The target is a putative endonuclease from Bacteroidota. The binder, a nanobody, is modelled against a site built from helices, strands and loops, much of it near the target's C-terminus.

Target sequence: MQKSWVYIITNKNSTVLYTGVTSNLQKRMFEHKSKVNKSFAAKYNCEKLVYLQEFSDVTQAIEYEKKIKAGNRARKEKLVNAQNPDWIDLSKDMILG

Starting nanobody: QVQLQESGGGLVQAGGSLRLSCATSTHLGITWVVAWFRQAPGKEREFVAVLRFVLSQTDYANSVKNRFTISRDNAKNTVYLQMNSLKPEDTAVYYCAARRVGSNGLEPSDFDNWGQGTQVTVSS

Computed backbone of the complex, before any changes:
């Protein structure tokens, strides 16, 4: 069964938060950093990966992503702070492409 | 500050196997990187293997590729180095080391948390 991830990315100053879901995180992060698609993330320069949650069931990942997107900024910040309190770009050591 | 402690070293015949353990004093989340280094007598400390906790990505020195495997058990706060097909040139003190995500560097100077080391001796 293929793994899926729900993630949160942000811009340099952490003023905009974007939630996504993917079955190929490395490719998706490459796409965000290259701005190949006209998306909300590209419009606001969201490239910094600050939250990641893995799922073995794509349906559960999609439902979780919807739940996070429906929530306010404070709830997203709580998720980030629990896992990554220094808001480090989790993709900096990641092999992309 | 994270404290690291290695175990599992010893004397083994060429062609044999050993599993090293690196216990961490606290749970290390996805912002962490753990690596194994080794130092043979009269040589500099050199990179062996790395586990990047984000996506569980691994990489290896060419000299150990396909013979050594790095892994972890989150329930035990432990990172392992499985060493198979051991050779006399693998004889060294093995160290585990940890750093946060932020650089892609694999030099000893890139790591700020170190274990005490465990001796591995491979006899011919």
């Amino acid at each position: 069964m293929q793994k899926s991830w729900v993630y949160i990315i942000t811009n340099k100053n952490s003023t905009v938060l974007y939630t996504g879901v993917t079955s190929n995180l490395q490719k998706r992060m490459f796409e965000h950093k290259s701005k190949v698609n006209k998306s909300f993330a590209a419009k606001y320069n969201c490239e910094k990966l600050v939250y990641l949650q893995e799922f073995s069931d794509v349906t559960q990942a999609i439902e979780y992503e919807k739940k996070i997107k429906a929530g306010n900024r404070a709830r997203k910040e709580k998720l980030v702070n629990a896992q990554n309190p220094d808001w480090i770009d989790l993709s900096k050591d990641m092999i992309l492409g | 500050q994270v404290q690291l402690q290695e175990s599992g070293g010893g004397l083994v015949q060429a062609g044999g196997s050993l599993r090293l353990s690196c216990a961490t004093s606290t749970h290390l989340g996805i912002t962490w990187v753990v690596a194994w280094f080794r130092q043979a007598p009269g040589k500099e400390r050199e990179f062996v293997a790395v586990l990047r906790f984000v996506l569980s990505q691994t990489d290896y020195a060419n000299s150990v590729k396909n013979r050594f495997t790095i892994s972890r058990d989150n329930a035990k706060n432990t990172v392992y180095l499985q060493m198979n097909s051991l050779k006399p040139e693998d004889t060294a003190v093995y160290y585990c080391a940890a750093r946060r995500v932020g650089s892609n560097g694999l030099e000893p100077s890139d790591f700020d948390n170190w274990g005490q080391g465990t001796q591995v001796t491979v006899s011919s």

The site combines the target's hydrophobic W5, L25, L52, I88, L90 and M94 with polar residues such as Q83, K92 and D93. Numbering runs sequentially along each chain, not by an antibody scheme. Every structure and every shift in binding described here is computed, and none has been checked by experiment.

## Step 1: positions 54, 102 and 104

What follows from changing the binder's V to T at position 54, G to S at 102 and N to T at 104? V54 grazes target L52, L90 and M94, G102's backbone hydrogen-bonds to target D93, and N104 brushes target K92 and D93.

Prediction: Predicted affinity rises, and this becomes the running best. T54 rests against target L90, T104 against K92 and D93, and S102's backbone bonds to K92. The compact, branched threonines may fit more snugly, though no single change can take the credit.

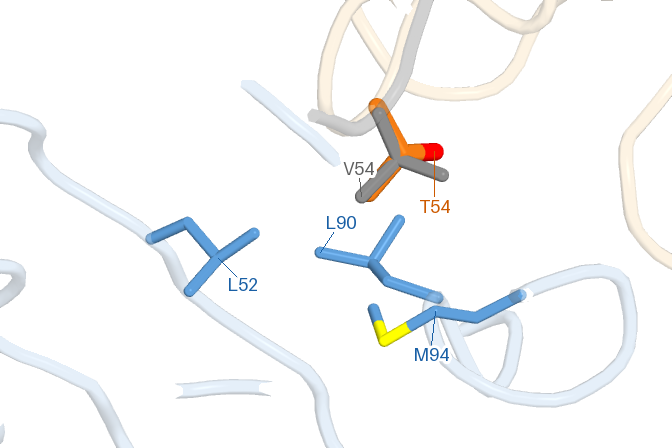
V to T at position 54, with the old side chain gray, the new one orange and target L52, L90 and M94 blue. Here and below, any dashes link polar atoms that lie close in one sampled model; the discussion ignores those that don't recur across predictions.

## Step 2: positions 52, 102 and 103

What about R to H at position 52, S to E at 102 and S to N at 103? R52 forms a salt bridge with target D93 and hydrogen-bonds to its backbone. S102's backbone bonds to target K92, and S103 skims D93.

Prediction: Predicted affinity falls sharply. H52 hydrogen-bonds to target D93 without a salt bridge, E102 meets I88, and N103 has no lasting contact. Removing a positive charge and adding a negative one probably suits this acidic spot poorly.

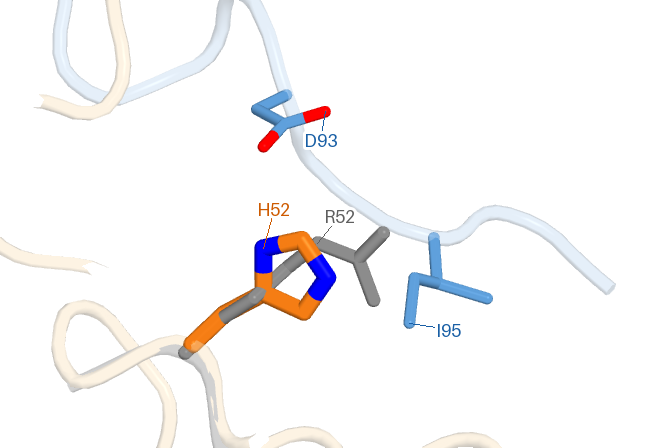
R to H at position 52, beside target D93 and I95.

## Step 3: positions 54, 102 and 103

How does the running best take T to H at position 54 and S to G at both 102 and 103? T54 leans on target L90, while the serines lie along target K92 and D93.

Prediction: There is a large fall in predicted affinity, and the binder cannot be placed reliably. Histidine may be too bulky here, or adjacent glycines may loosen CDR3, the third binding loop.

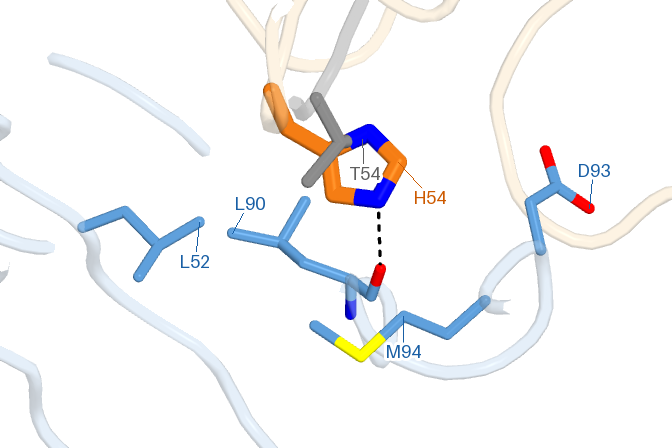
T to H at position 54, with target L52, L90, D93 and M94.

## Step 4: positions 52 and 102

What comes of R to T at position 52 and S to N at 102? R52 pairs with the charge of target D93, and S102's backbone bonds to target K92.

Prediction: Predicted affinity falls steeply. T52 only grazes target D93, and N102 only brushes K92. Binder Q57 gains contact with target M94, but binder T104 slips off D93. Threonine's short, neutral side chain probably cannot stand in for arginine's reach and charge.

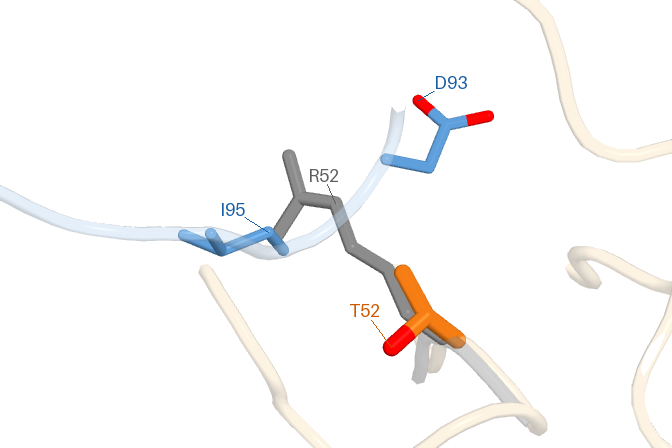
R to T at position 52, near target D93 and I95.

## Step 5: positions 30, 54 and 100

What if the changes are I to D at position 30, T to G at 54 and R to K at 100? I30 touches target Q83 and shares L90 with T54. R100 lies against target I88 and forms a salt bridge with D86.

Prediction: Predicted affinity falls a long way, with no dependable bound arrangement. Aspartate and glycine plausibly strip nonpolar cover from target L90, while lysine keeps arginine's charge but not its shape.

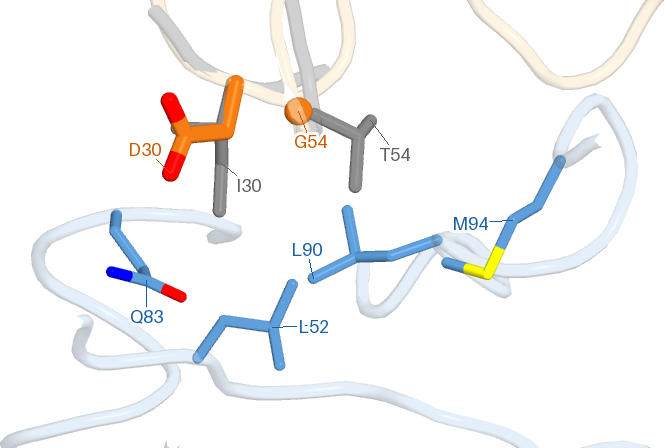
I to D at position 30 and T to G at 54, overlaid on the earlier pose with target L52, Q83, L90 and M94.

## Step 6: positions 54 and 100

How do T to S at position 54 and R to G at 100 fare? T54 contacts target L90, and R100 contacts target D86 and I88.

Prediction: The fall in predicted affinity is large, and the binder's placement is uncertain. Serine lacks threonine's methyl group and glycine has no side chain, so lost packing is a reasonable guess.

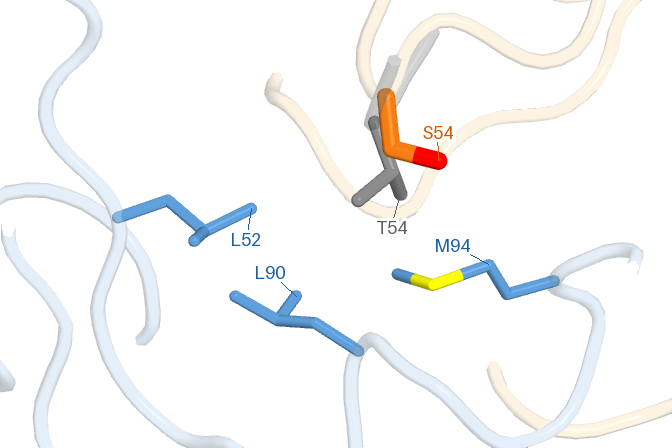
T to S at position 54, overlaid on the earlier pose with target L52, L90 and M94.

## Step 7: positions 30 and 54

What is the effect of I to V at position 30 with T to S at 54? Both old residues rest on target L90, and I30 also meets Q83.

Prediction: Predicted affinity falls markedly. V30 keeps both partners, but S54 only skims target W5, L52, L90 and M94, and binder R100 leaves target I88. Trimming two side chains around the same leucine may leave the hydrophobic patch too loosely covered.

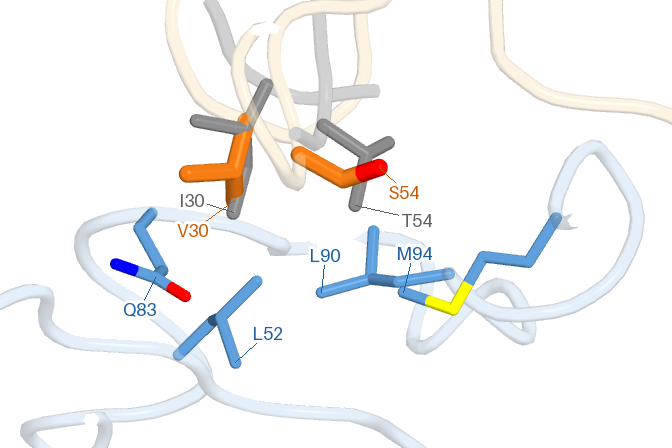
I to V at position 30 and T to S at 54, among target L52, Q83, L90 and M94.

## Step 8: positions 55, 57 and 99

What happens with L to F at position 55, Q to V at 57 and R to K at 99? L55 nestles among target W5, L25, Q26 and M94. Q57 hydrogen-bonds to the backbone of target I95, and R99 forms another salt bridge with D93.

Prediction: Predicted affinity falls heavily, and no trustworthy complex emerges. Phenylalanine may crowd leucine's niche, valine's side chain cannot hydrogen-bond, and lysine may reach target D93 less well.

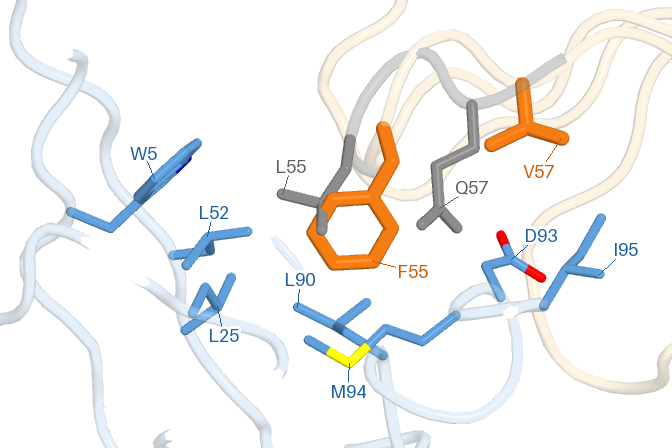
L to F at position 55 and Q to V at 57, with target W5, L25, M94 and I95.

## Step 9: positions 54, 99 and 100

Where do T to I at position 54, R to D at 99 and R to Y at 100 lead? T54 touches target L90, while R99 and R100 pair with target D93 and D86 respectively.

Prediction: They lead to a steep fall in predicted affinity, with the binding geometry unresolved. Neither replacement for arginine can form those salt bridges, and D99 probably repels target D93.

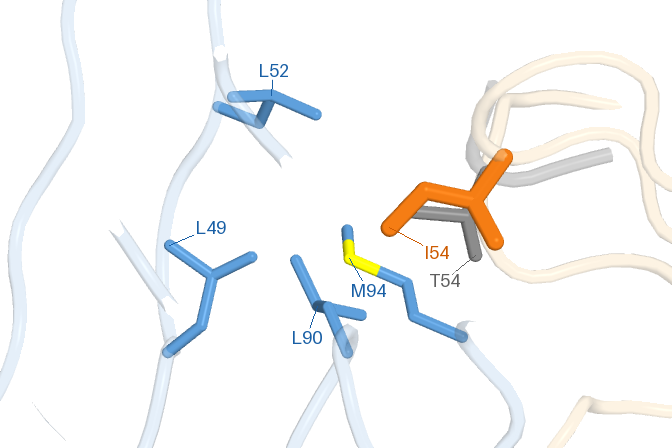
T to I at position 54, beside target L49, L52, L90 and M94.

## Step 10: positions 101 and 104

How about V to I at position 101 and T to I at 104? V101 sits against target L90 and D93, and T104 against target K92 and D93.

Prediction: Predicted affinity falls greatly. I101 adds contact with target I88, but I104 scarcely reaches its partners. Binder R52 and Q57 lose their hydrogen bonds to the target's backbone, and R100 comes off I88. The added bulk may displace neighbouring residues.

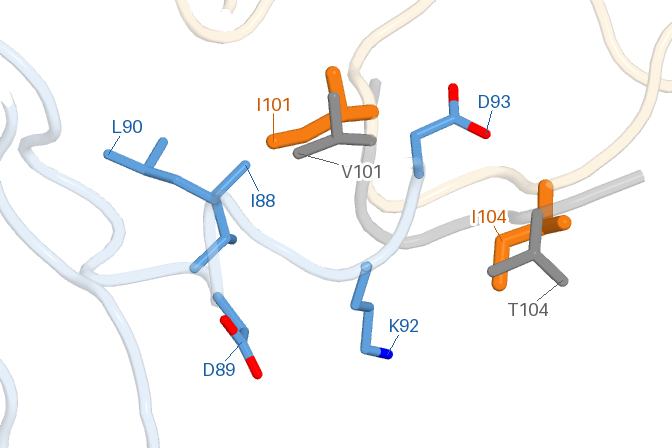
V to I at position 101 and T to I at 104, along target I88, L90, K92 and D93.

## Step 11: positions 30, 33 and 99

What results from I to R at position 30, V to N at 33 and R to F at 99? I30 meets target Q83 and L90, V33 grazes target D93, and R99 pairs with that aspartate.

Prediction: Predicted affinity falls far below the running best, and the new contacts cannot be read reliably. Likely costs are the missing salt bridge and a long, charged side chain beside target L90.

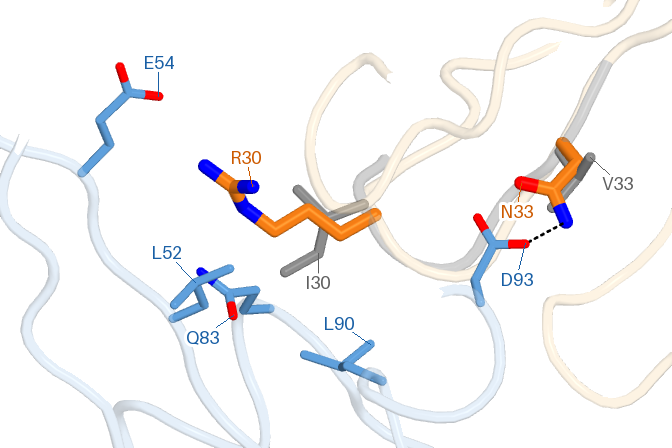
I to R at position 30 and V to N at 33, with target Q83, L90 and D93.

## Step 12: positions 29, 30 and 103

What do G to N at position 29, I to V at 30 and S to G at 103 do? G29 has no stable partner, I30 touches target Q83 and L90, and S103 brushes target D93.

Prediction: Predicted affinity rises, and all three changes carry forward. N29 hydrogen-bonds to the backbone of target Q83, V30 stays against Q83, and G103 skims K92 and D93. Binder V101 gains contact with target K92, although T54 eases off L90 and R52 and S102 lose their backbone-mediated hydrogen bonds. The new anchor in CDR1 may outweigh these losses, but its effect is not isolated.

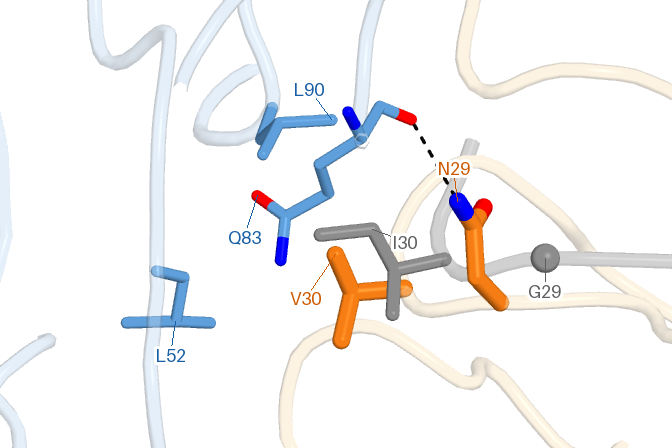
I to V at position 30 and G to N at 29, near target L52, Q83 and L90.

## Step 13: positions 57 and 105

How does the new running best respond to Q to N at position 57 and G to R at 105? Q57 now hydrogen-bonds to target Q26, and G105 makes no lasting contact.

Prediction: A rise in predicted affinity makes this the running best. Neither new residue holds a contact with the target, and binder L55 loses touch with target Q26. The contacts do not explain the gain.

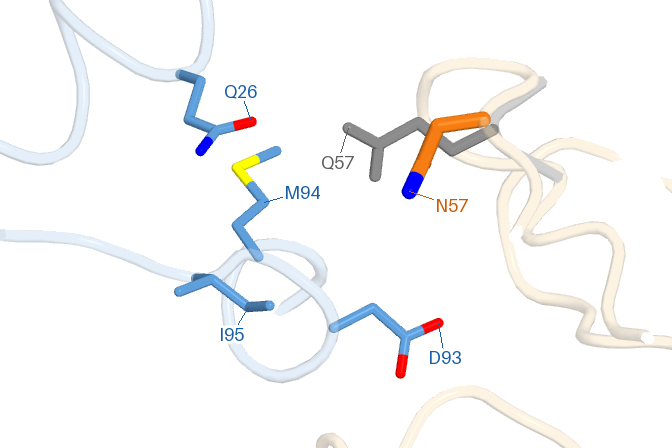
Q to N at position 57, with target Q26, D93, M94 and I95.

## Step 14: positions 30, 55 and 100

What about V to I at position 30, L to Y at 55 and R to N at 100? V30 now touches target L52 and Q83, L55 sits among target W5, L25 and M94, and R100 rests on target I88.

Prediction: Predicted affinity falls sharply, without a credible bound structure. Isoleucine served at position 30 in earlier running bests, so suspicion rests more on the bulky, more polar tyrosine or the short asparagine.

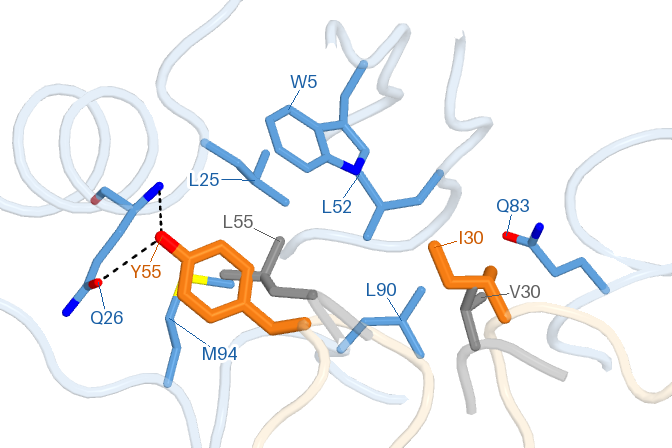
L to Y at position 55 and V to I at 30, with target W5, L25, L52, Q83 and M94.

## Step 15: positions 52, 102 and 103

What follows R to K at position 52, S to F at 102 and G to T at 103? R52 holds its salt bridge to target D93, S102 grazes target K92, and G103 lightly meets both.

Prediction: A large fall in predicted affinity follows, leaving the binder's position in doubt. Lysine may not reproduce arginine's flat, multi-pronged grip, and larger side chains may distort CDR3.

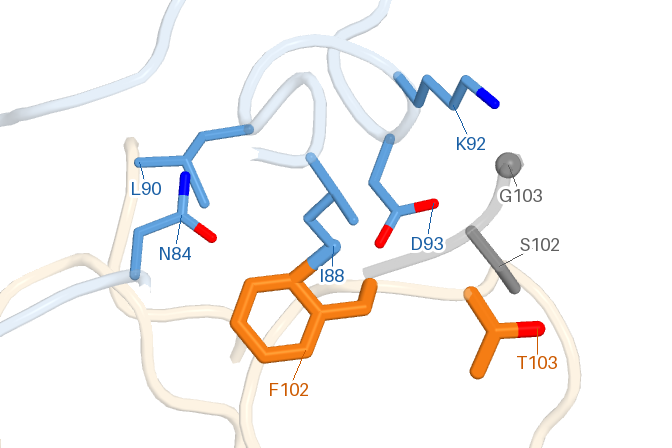
S to F at position 102 and G to T at 103, near target I88, K92 and D93.

## Step 16: positions 52, 99 and 104

How do R to N at position 52, R to P at 99 and T to S at 104 turn out? All three old residues contact target D93, the arginines through salt bridges.

Prediction: Predicted affinity falls steeply, and no convincing complex forms. Removing both positive partners of target D93 is the likeliest cause, though proline may also bend the loop.

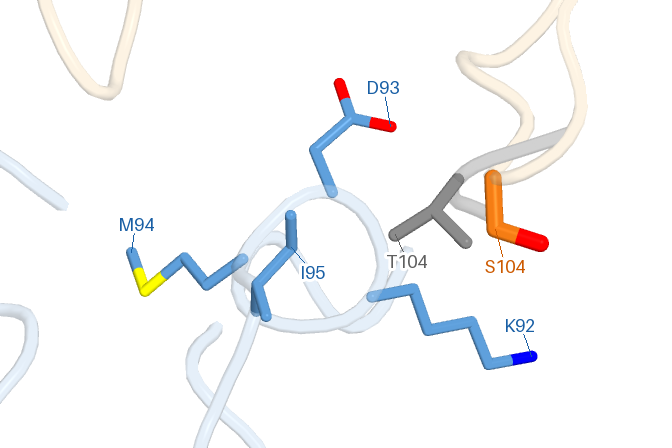
T to S at position 104, overlaid on the earlier pose with target K92, D93, M94 and I95.

## Which design comes out best?

The design from step 13 does, with predicted affinity far above the start and a confidently modelled interface. It carries T54, S102 and T104 from step 1, N29, V30 and G103 from step 12, and N57 and R105 from step 13.

Final nanobody: QVQLQESGGGLVQAGGSLRLSCATSTHLNVTWVVAWFRQAPGKEREFVAVLRFTLSNTDYANSVKNRFTISRDNAKNTVYLQMNSLKPEDTAVYYCAARRVSGTRLEPSDFDNWGQGTQVTVSS

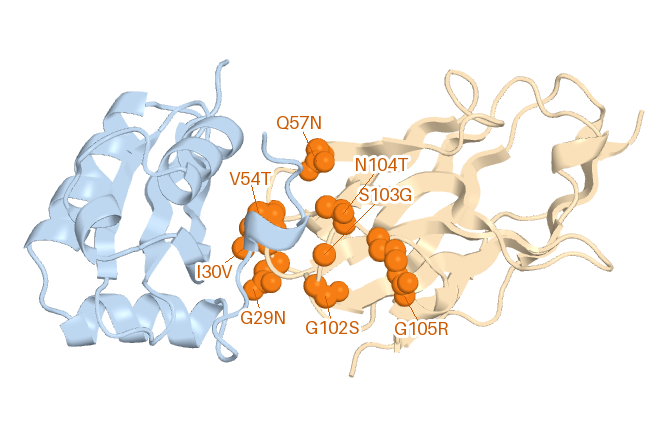
The final complex, with the target pale blue, the binder pale orange and side chains that differ from the start as orange spheres.

## What does this target want from a binder?

The predictions favor arginines at binder positions 52 and 99, both paired with target D93, and a threonine at 104 alongside. For the target's hydrophobic surface, they favor L55 against W5, L25 and M94, V101 against I88 and L90, and the long side chain of R100 over I88. In CDR1, they favor a hydrogen-bonding N29 and a branched, nonpolar residue at 30 beside target Q83, with T31 against target N84 and L90.

They disfavor designs that replace any of those three arginines, even with lysine, put an aromatic ring at 55, shrink 54 to serine or glycine, or enlarge 101 and 104 together. Because every step combines changes, these preferences for individual positions remain inferences.